Engineer: The target is dimethylmenaquinone methyltransferase from Halobacteria.

Target sequence: MDSEVIETFRTVDSSIVSDALDQYGIDGVATEIGAVDPSQKAVGRVHTLRFEPVSEPGSKTNFPYALLEELRADRVLAIDGVGPELSCWGGNACVLAERAGVEGVVVDGGYRDVPDIRSGSFPVFGRAPTPKTGQRRLTVEEVGGTIDIGGVAVSADDVIVADGTGVVVVPAERASEIAATVAEIRSEESTIEEKIDAGATVADLEDDDHEF

Starting minibinder: SELVEEFLELLEAYIKGEIDKEELKERIEEFAEEVREGGLYSELGEVLEEFAEKYPDKAQDLFEVFEEFMEEDEEAGEVIRQAFLFALLMMIF

Folding the sequences together gives this model.
Amino acid sequence: MDSEVIETFRTVDSSIVSDALDQYGIDGVATEIGAVDPSQKAVGRVHTLRFEPVSEPGSKTNFPYALLEELRADRVLAIDGVGPELSCWGGNACVLAERAGVEGVVVDGGYRDVPDIRSGSFPVFGRAPTPKTGQRRLTVEEVGGTIDIGGVAVSADDVIVADGTGVVVVPAERASEIAATVAEIRSEESTIEEKIDAGATVADLEDDDHEF
Amino acid sequence: SELVEEFLELLEAYIKGEIDKEELKERIEEFAEEVREGGLYSELGEVLEEFAEKYPDKAQDLFEVFEEFMEEDEEAGEVIRQAFLFALLMMIF
């Protein structure tokens, strides 16, 4: 995937990407996954992690060596298998992930340390806050596989565009053509914005066949 | 563990003003080579965690130096990045 494709997705919001996906009949909008800090945005190629419950309470968990080698800089980490009650991400994880060059994290599950997350700059998206740690309760099931985020299948190298409105997933194999559509939609919206700033009426905008 | 003690002492010397930023960067290059050749990422991650725990008010200054270093030296920068990633992975359970 060319860096220009990723850069195109960085220039738009999740709503534009969702509109682009609709033109292809692709449902990439994750449900009930939202920004911990709505002002933050994460865009990047995804790497995936799935947790599962430990076999016995108090067991030590596997260290995910595959993730150490496979999670390159500038990627978004997507996490599934956490369950509704457990946190797998907190404030210290944000600091370390930012230093490791990770663009952001998307969790189908819990997170904690909400004040610390909101005071920092690392984008976190998740299902719900919970103080209950996944440590010693969760272990690694799979790295780099296909996971489920808010009802959307997410595979490694798919593109996530996440912001205060929500999380959208673009299939890797369609990313170039979706980026082209995104660029077209953005161009049309810029034209509408220019006309509104210049005092255009609804009738003027209807002649251009634009959508608000 | 000898690498851990030496690196921690190096970081402490920097925050005490006994060495400057340029000397710190030079010495980090030497440690990064040892870490890469020996596969000692867990040891480096332990030093970084221990330093941040012991000197939480100085950790930000150190991380800013690391950011500059990571931009200037891709090979050593990748070693440092992987050490932070290792520390993250120890925490995300």
């Amino acid at each position: 995937m060319d860096s220009e494709v990723i850069e195109t997705f960085r220039t738009v919001d999740s709503s534009i990407v969702s509109d682009a996906l609709d033109q292809y009949g692709i449902d990439g909008v994750a449900t009930e996954i939202g920004a911990v800090d709505p002002s933050q945005k994460a865009v990047g190629r995804v790497h995936t992690l799935r947790f599962e419950p430990v076999s016995e309470p108090g067991s030590k968990t596997n260290f995910p060596y595959a993730l150490l080698e496979e999670l390159r800089a500038d990627r978004v980490l997507a996490i599934d298998g956490v369950g509704p009650e457990l946190s797998c991400w907190g404030g210290n994880a944000c600091v370390l992930a930012e230093r490791a060059g990770v663009e952001g994290v998307v969790v189908d599950g819990g997170y904690r340390d909400v004040p610390d997350i909101r005071s920092g700059s690392f984008p976190v998206f998740g299902r719900a806050p919970t103080p209950k740690t996944g440590q010693r309760r969760l272990t690694v099931e799979e790295v780099g596989g296909t996971i489920d985020i808010g009802g959307v299948a997410v595979s490694a190298d798919d593109v996530i565009v996440a912001d205060g409105t929500g999380v959208v997933v673009v299939p890797a194999e369609r990313a170039s053509e979706i980026a082209a559509t995104v660029a077209e939609i953005r161009s049309e919206e810029s034209t509408i914005e220019e006309k509104i700033d210049a005092g255009a009426t609804v009738a003027d905008l209807e002649d251009d066949d634009h959508e608000f | 563990s000898e690498l851990v003690e030496e690196f921690l002492e190096l970081l402490e010397a920097y925050i005490k003003g006994e060495i400057d930023k340029e000397e710190l960067k030079e010495r980090i290059e030497e440690f990064a080579e040892e870490v890469r050749e020996g596969g000692l990422y867990s040891e480096l991650g332990e030093v970084l965690e221990e330093f941040a725990e012991k000197y939480p008010d100085k950790a930000q200054d150190l991380f800013e130096v690391f950011e500059e270093f990571m931009e200037e030296d891709e090979e050593a920068g990748e070693v440092i990045r992987q050490a932070f990633l290792f520390a993250l992975l120890m925490m995300i359970f």

Analyst: Every structure and binding effect here is a model's prediction, presumably reasonable but not measured.

Engineer: The first variant makes F51L and L85A in the binder. F51 has no lasting target contact, while L85 rests against the target's L68 and L71.

Analyst: It is predicted to bind worse than the start, with no reliable placement on the target. Alanine may leave those leucines uncovered, though F51L could also contribute.

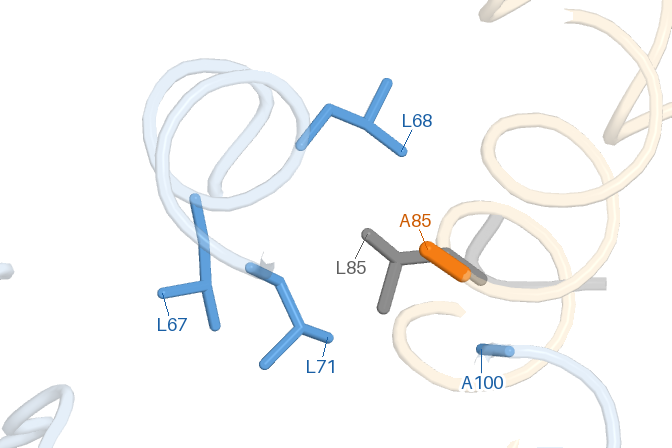
L85A near target L67, L68, L71 and A100, with the old side chain gray, the new one orange and the target's residues blue. These views use one predicted model apiece and draw its polar contacts as dashes; some don't hold up in repeat predictions, and the text doesn't count them.

Engineer: What about R81W with F86N? R81 hydrogen-bonds to the backbone of target L71 and A100, and F86 contacts target F63 and L68.

Analyst: Computed binding goes down, and the pose is uncertain. Tryptophan probably cannot reproduce arginine's hydrogen bonds, and asparagine suits a hydrophobic patch poorly. Either could be responsible.

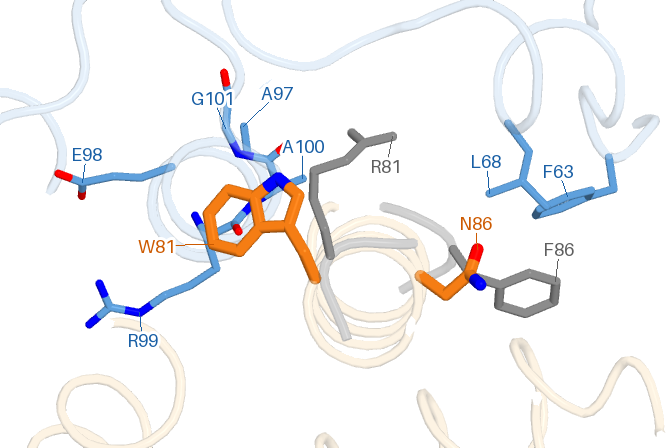
R81W and F86N, overlaid on the earlier pose, near target F63, L68 and A100.

Engineer: And Q60I with L88F? Q60 grazes target R99, while L88 nestles among target W89, A93, L96 and A97.

Analyst: That ranks lower, without a dependable pose. The ring may crowd that pocket, but its effect can't be separated from Q60I.

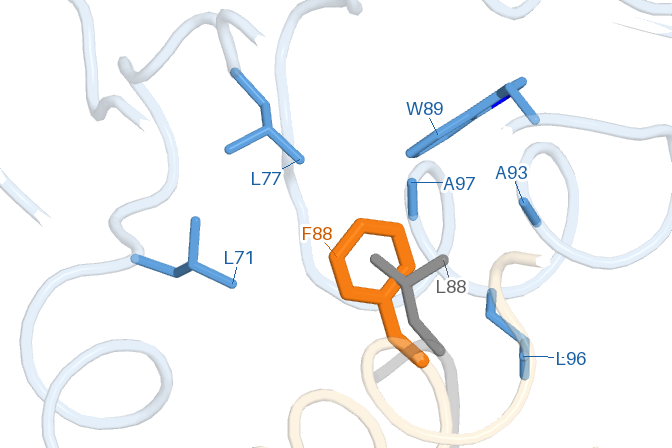
L88F among target W89, A93, L96 and A97.

Engineer: Next are F84W, L85V and L89V. F84 meets target R99 and A100, L85 meets L68 and L71, and L89 meets F63, P64, L67 and L68.

Analyst: A predicted loss, with no trustworthy placement. The valines may fall short of their partners, or tryptophan may be too bulky.

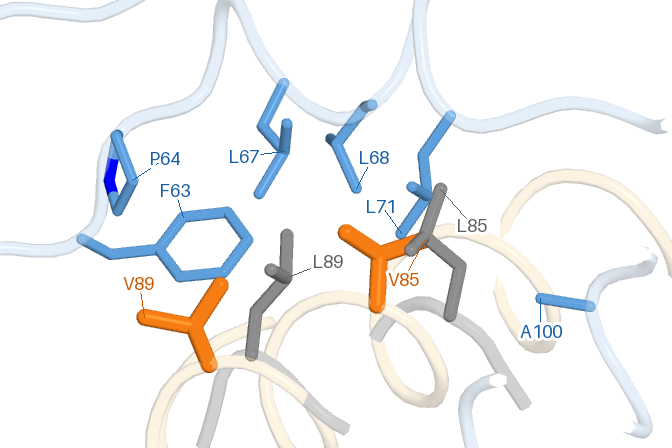
L89V and L85V near target F63, P64, L67, L68 and L71.

Engineer: How about A52I with L89I? A52 makes no steady contact, and L89 sits in that same hydrophobic patch.

Analyst: This is expected to be a stronger binder and becomes the reference. I89 keeps leucine's partners, I52 reaches target L96, and the binder's F63 picks up target V95. The extra hydrophobic contact plausibly outweighs R81's lost hydrogen bond to target L71.

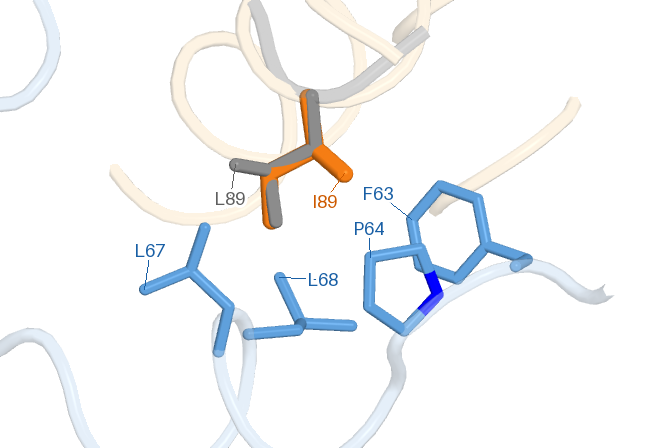
L89I against target F63, P64, L67 and L68.

Engineer: From there, R81A and M90Q? R81 touches target A73 and bonds to A100's backbone, while M90 leans on target F63.

Analyst: Computed binding drops sharply, and the pose becomes unreliable. Losing arginine's hydrogen bond is a plausible cause, though M90Q also changes a contact.

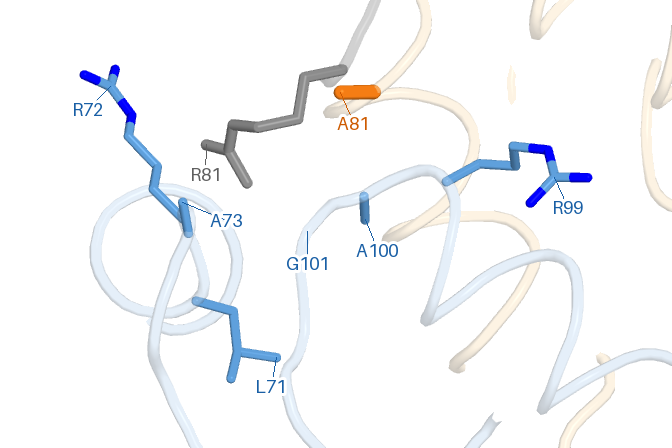
R81A near target L71, R72, A73 and A100.

Engineer: Consider Q82R, M90R and M91A. Q82 brushes target L68 and M90 touches target F63. M91 contacts target N92, A93 and L96, and its backbone bonds to Q135.

Analyst: A predicted gain, so all three enter the reference. R82 still only brushes L68, while the backbones of both R90 and A91 bond to Q135. That extra bond may help, and the methionines' packing seems dispensable.

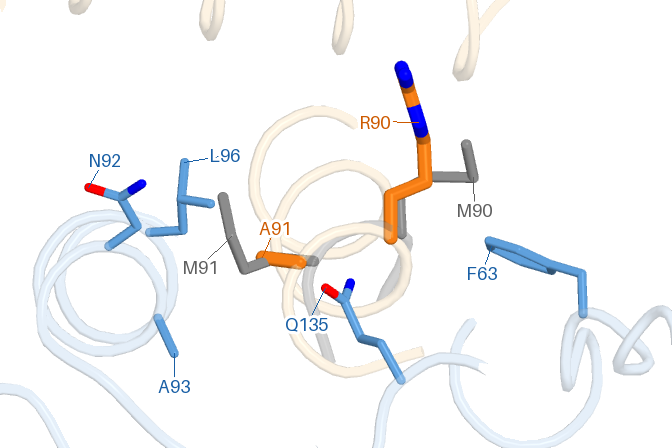
M91A and M90R near target F63, N92, L96 and Q135.

Engineer: What about L88W alone, in the pocket of target W89, A93, L96 and A97?

Analyst: It is predicted to bind far worse, with no convincing pose. Together with the phenylalanine variant, this suggests the pocket fits leucine but lacks room for aromatic rings.

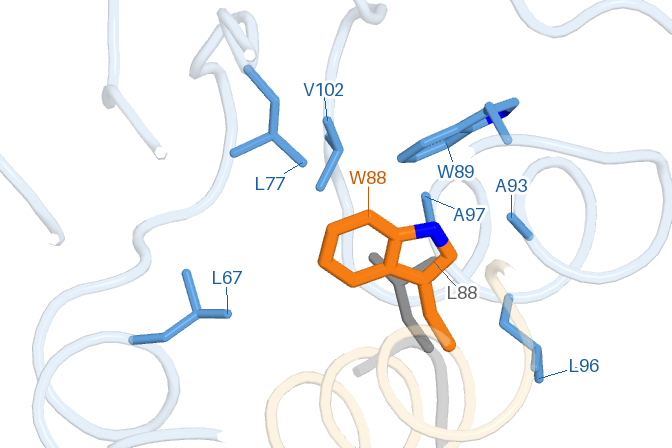
L88W among target W89, A93, L96 and A97.

Engineer: And R82H, where arginine just skims target L68?

Analyst: That ranks far lower. Histidine makes fuller contact with L68, while the binder's R81 loses target A73. Arginine's charge or reach may matter, but these contacts don't explain so large a drop.

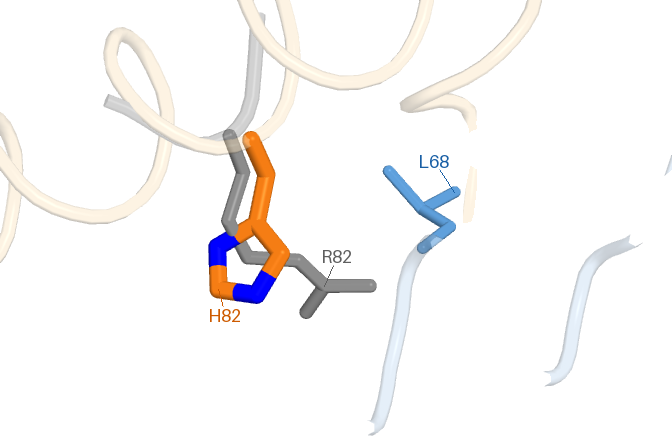
R82H beside target L68.

Engineer: Now R81S, F86Y and R90L. R81 bonds to the backbone of target L71 and A100, F86 contacts target F63 and L68, and R90's backbone bonds to target Q135.

Analyst: A large predicted loss. Y86 adds target Y65, but S81 has no steady contact, L90 loses the Q135 bond, and the binder's I89 loses L68. Every replacement of R81 accompanies a loss, which suggests it matters, though it never changes alone.

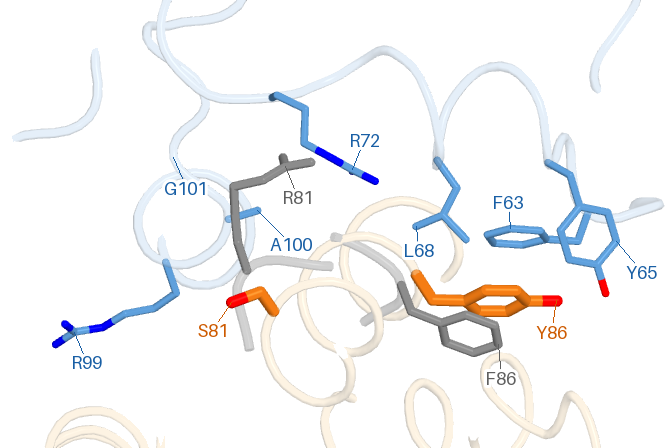
R81S and F86Y near target F63, Y65, L68 and A100.

Engineer: What of E67D with F93L? E67 has no regular partner, and the terminal F93 contacts target L49, F51, P64 and V140.

Analyst: Computed binding goes up, and this becomes the reference. D67 forms a salt bridge with target R99. L93 lies against target F63 and P64 and makes a backbone-to-backbone hydrogen bond with R136, although R90 loses its Q135 bond. Either new polar link could explain the gain.

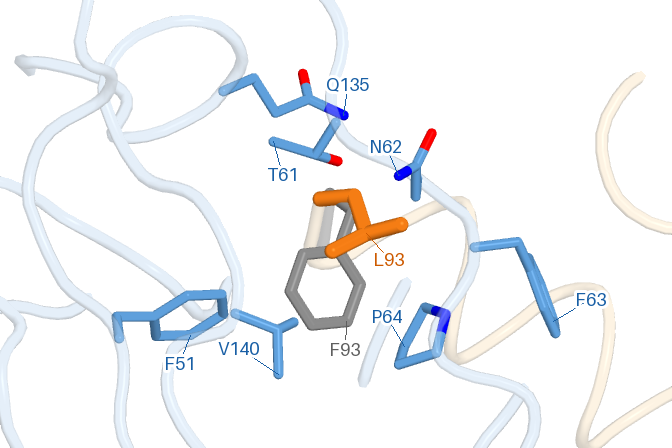
F93L near target F51, F63, P64 and V140.

Engineer: Then G77Y? That glycine, in the binder's last helix, has no consistent target contact.

Analyst: It is predicted to bind better and is carried forward. Tyrosine has no consistent contact either. Elsewhere, the binder's E49 gains a hydrogen bond to target N92, while I52 loses L96 and R81 loses A73. Replacing flexible glycine may steady the helix, an indirect effect the contacts can't confirm.

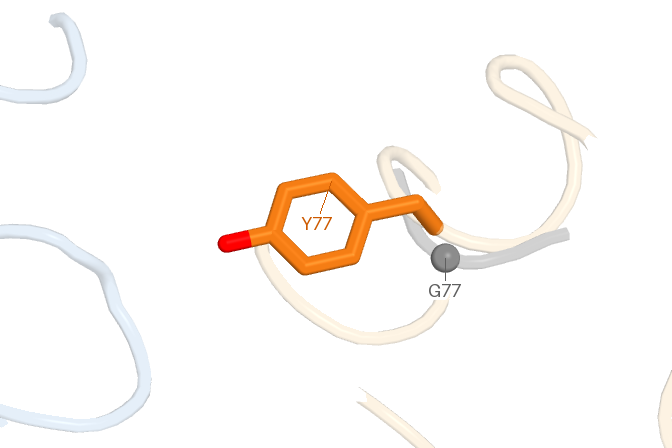
G77Y, with no target residue close enough to draw.

Engineer: How does M70R fare? M70 has no lasting target contact.

Analyst: It ranks about level, so the reference stays. R70 forms a salt bridge with target D74, and R81 regains target L71 and A73. Perhaps the bridge only repays the cost of displacing water from the charges.

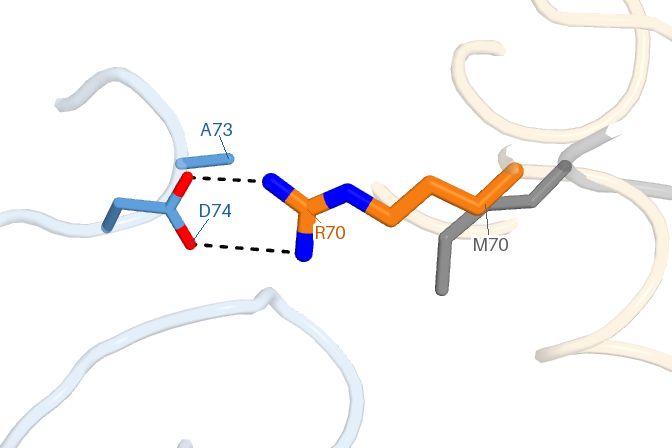
M70R near target A73 and D74.

Engineer: And F86Y alone? F86 currently contacts target F63, Y65 and L68.

Analyst: Computed binding is essentially unchanged, and phenylalanine stays. Tyrosine keeps F63 and L68 and hydrogen-bonds to Y65, so either ring seems acceptable. The earlier loss involving F86Y therefore probably comes from R81S, R90L or both.

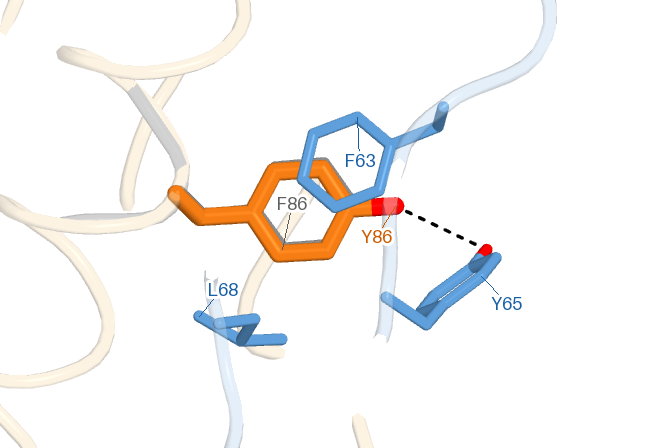
F86Y near target F63, Y65 and L68.

Engineer: What if M70R and F86Y are combined, changing the uninvolved methionine and that same ring?

Analyst: There is no real predicted change, so neither is kept. The D74 salt bridge and Y65 hydrogen bond both form, but the binder's E49 loses its bond to target N92. More polar contacts need not mean better predicted binding.

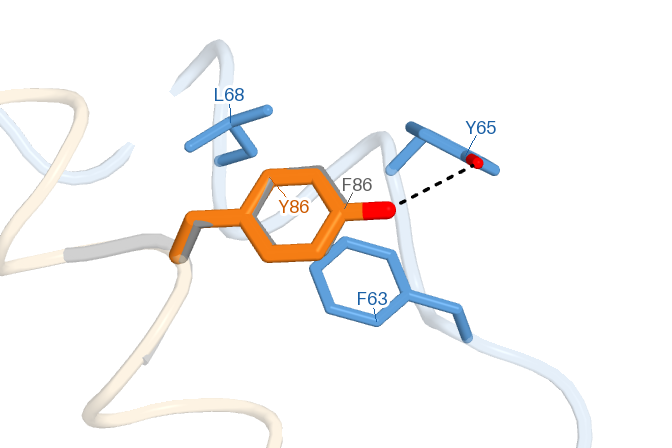
F86Y in the combined variant, near target F63, Y65 and L68.

Engineer: And A91Q? A91's backbone bonds to target Q135.

Analyst: It is expected to be a much weaker binder. Glutamine touches target L96, but the Q135 bond disappears, as does E49's bond to N92. Methionine and alanine both keep the Q135 bond, so polarity beside L96 may matter more than size.

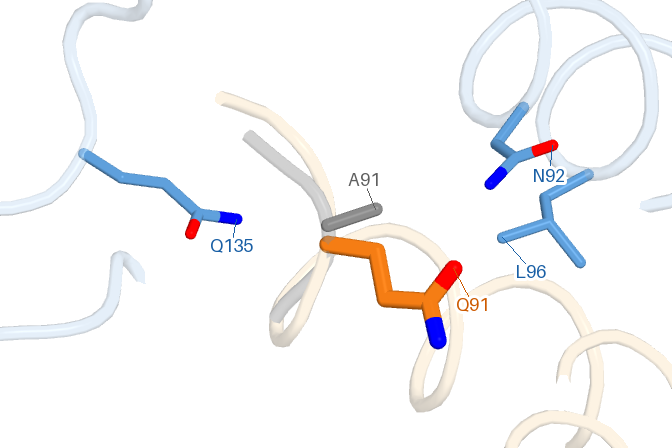
A91Q near target N92, L96 and Q135.

Engineer: Which design comes out best?

Analyst: The one carrying A52I, E67D, G77Y, Q82R, L89I, M90R, M91A and F93L. It ranks far higher than the start, with a confidently predicted interface.

Final sequence: SELVEEFLELLEAYIKGEIDKEELKERIEEFAEEVREGGLYSELGEVLEEFIEKYPDKAQDLFEVFDEFMEEDEEAYEVIRRAFLFALIRAIL

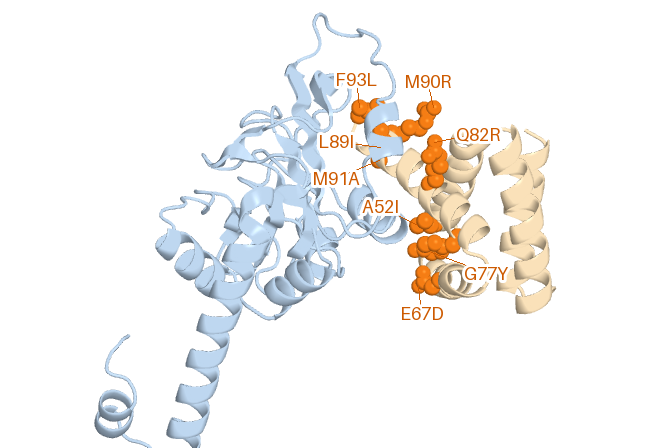
The final complex, with the target pale blue, the binder pale orange and the changed side chains as orange spheres.

Engineer: So what does this target want from a binder?

Analyst: The predictions favor a hydrophobic face on the binder's last helix: leucine at 88 between target W89 and L96, leucine at 85 against L68 and L71, isoleucine at 89 against F63 and P64, and phenylalanine at 84 beside R99 and A100. Position 86 takes phenylalanine or tyrosine.

Around that face, they favor R81 bonding to the backbone of target A100, R82, which pairs with target E69 in the final model, D67 opposite target R99, and alanine at 91 with its backbone bonded to target Q135. Away from the interface, tyrosine outranks glycine at 77.

They argue against tryptophan at 88, histidine at 82 and glutamine at 91. Less certainly, because other mutations come along, they also disfavor phenylalanine at 88, replacing R81, and shortening the side chains at 85 or 89.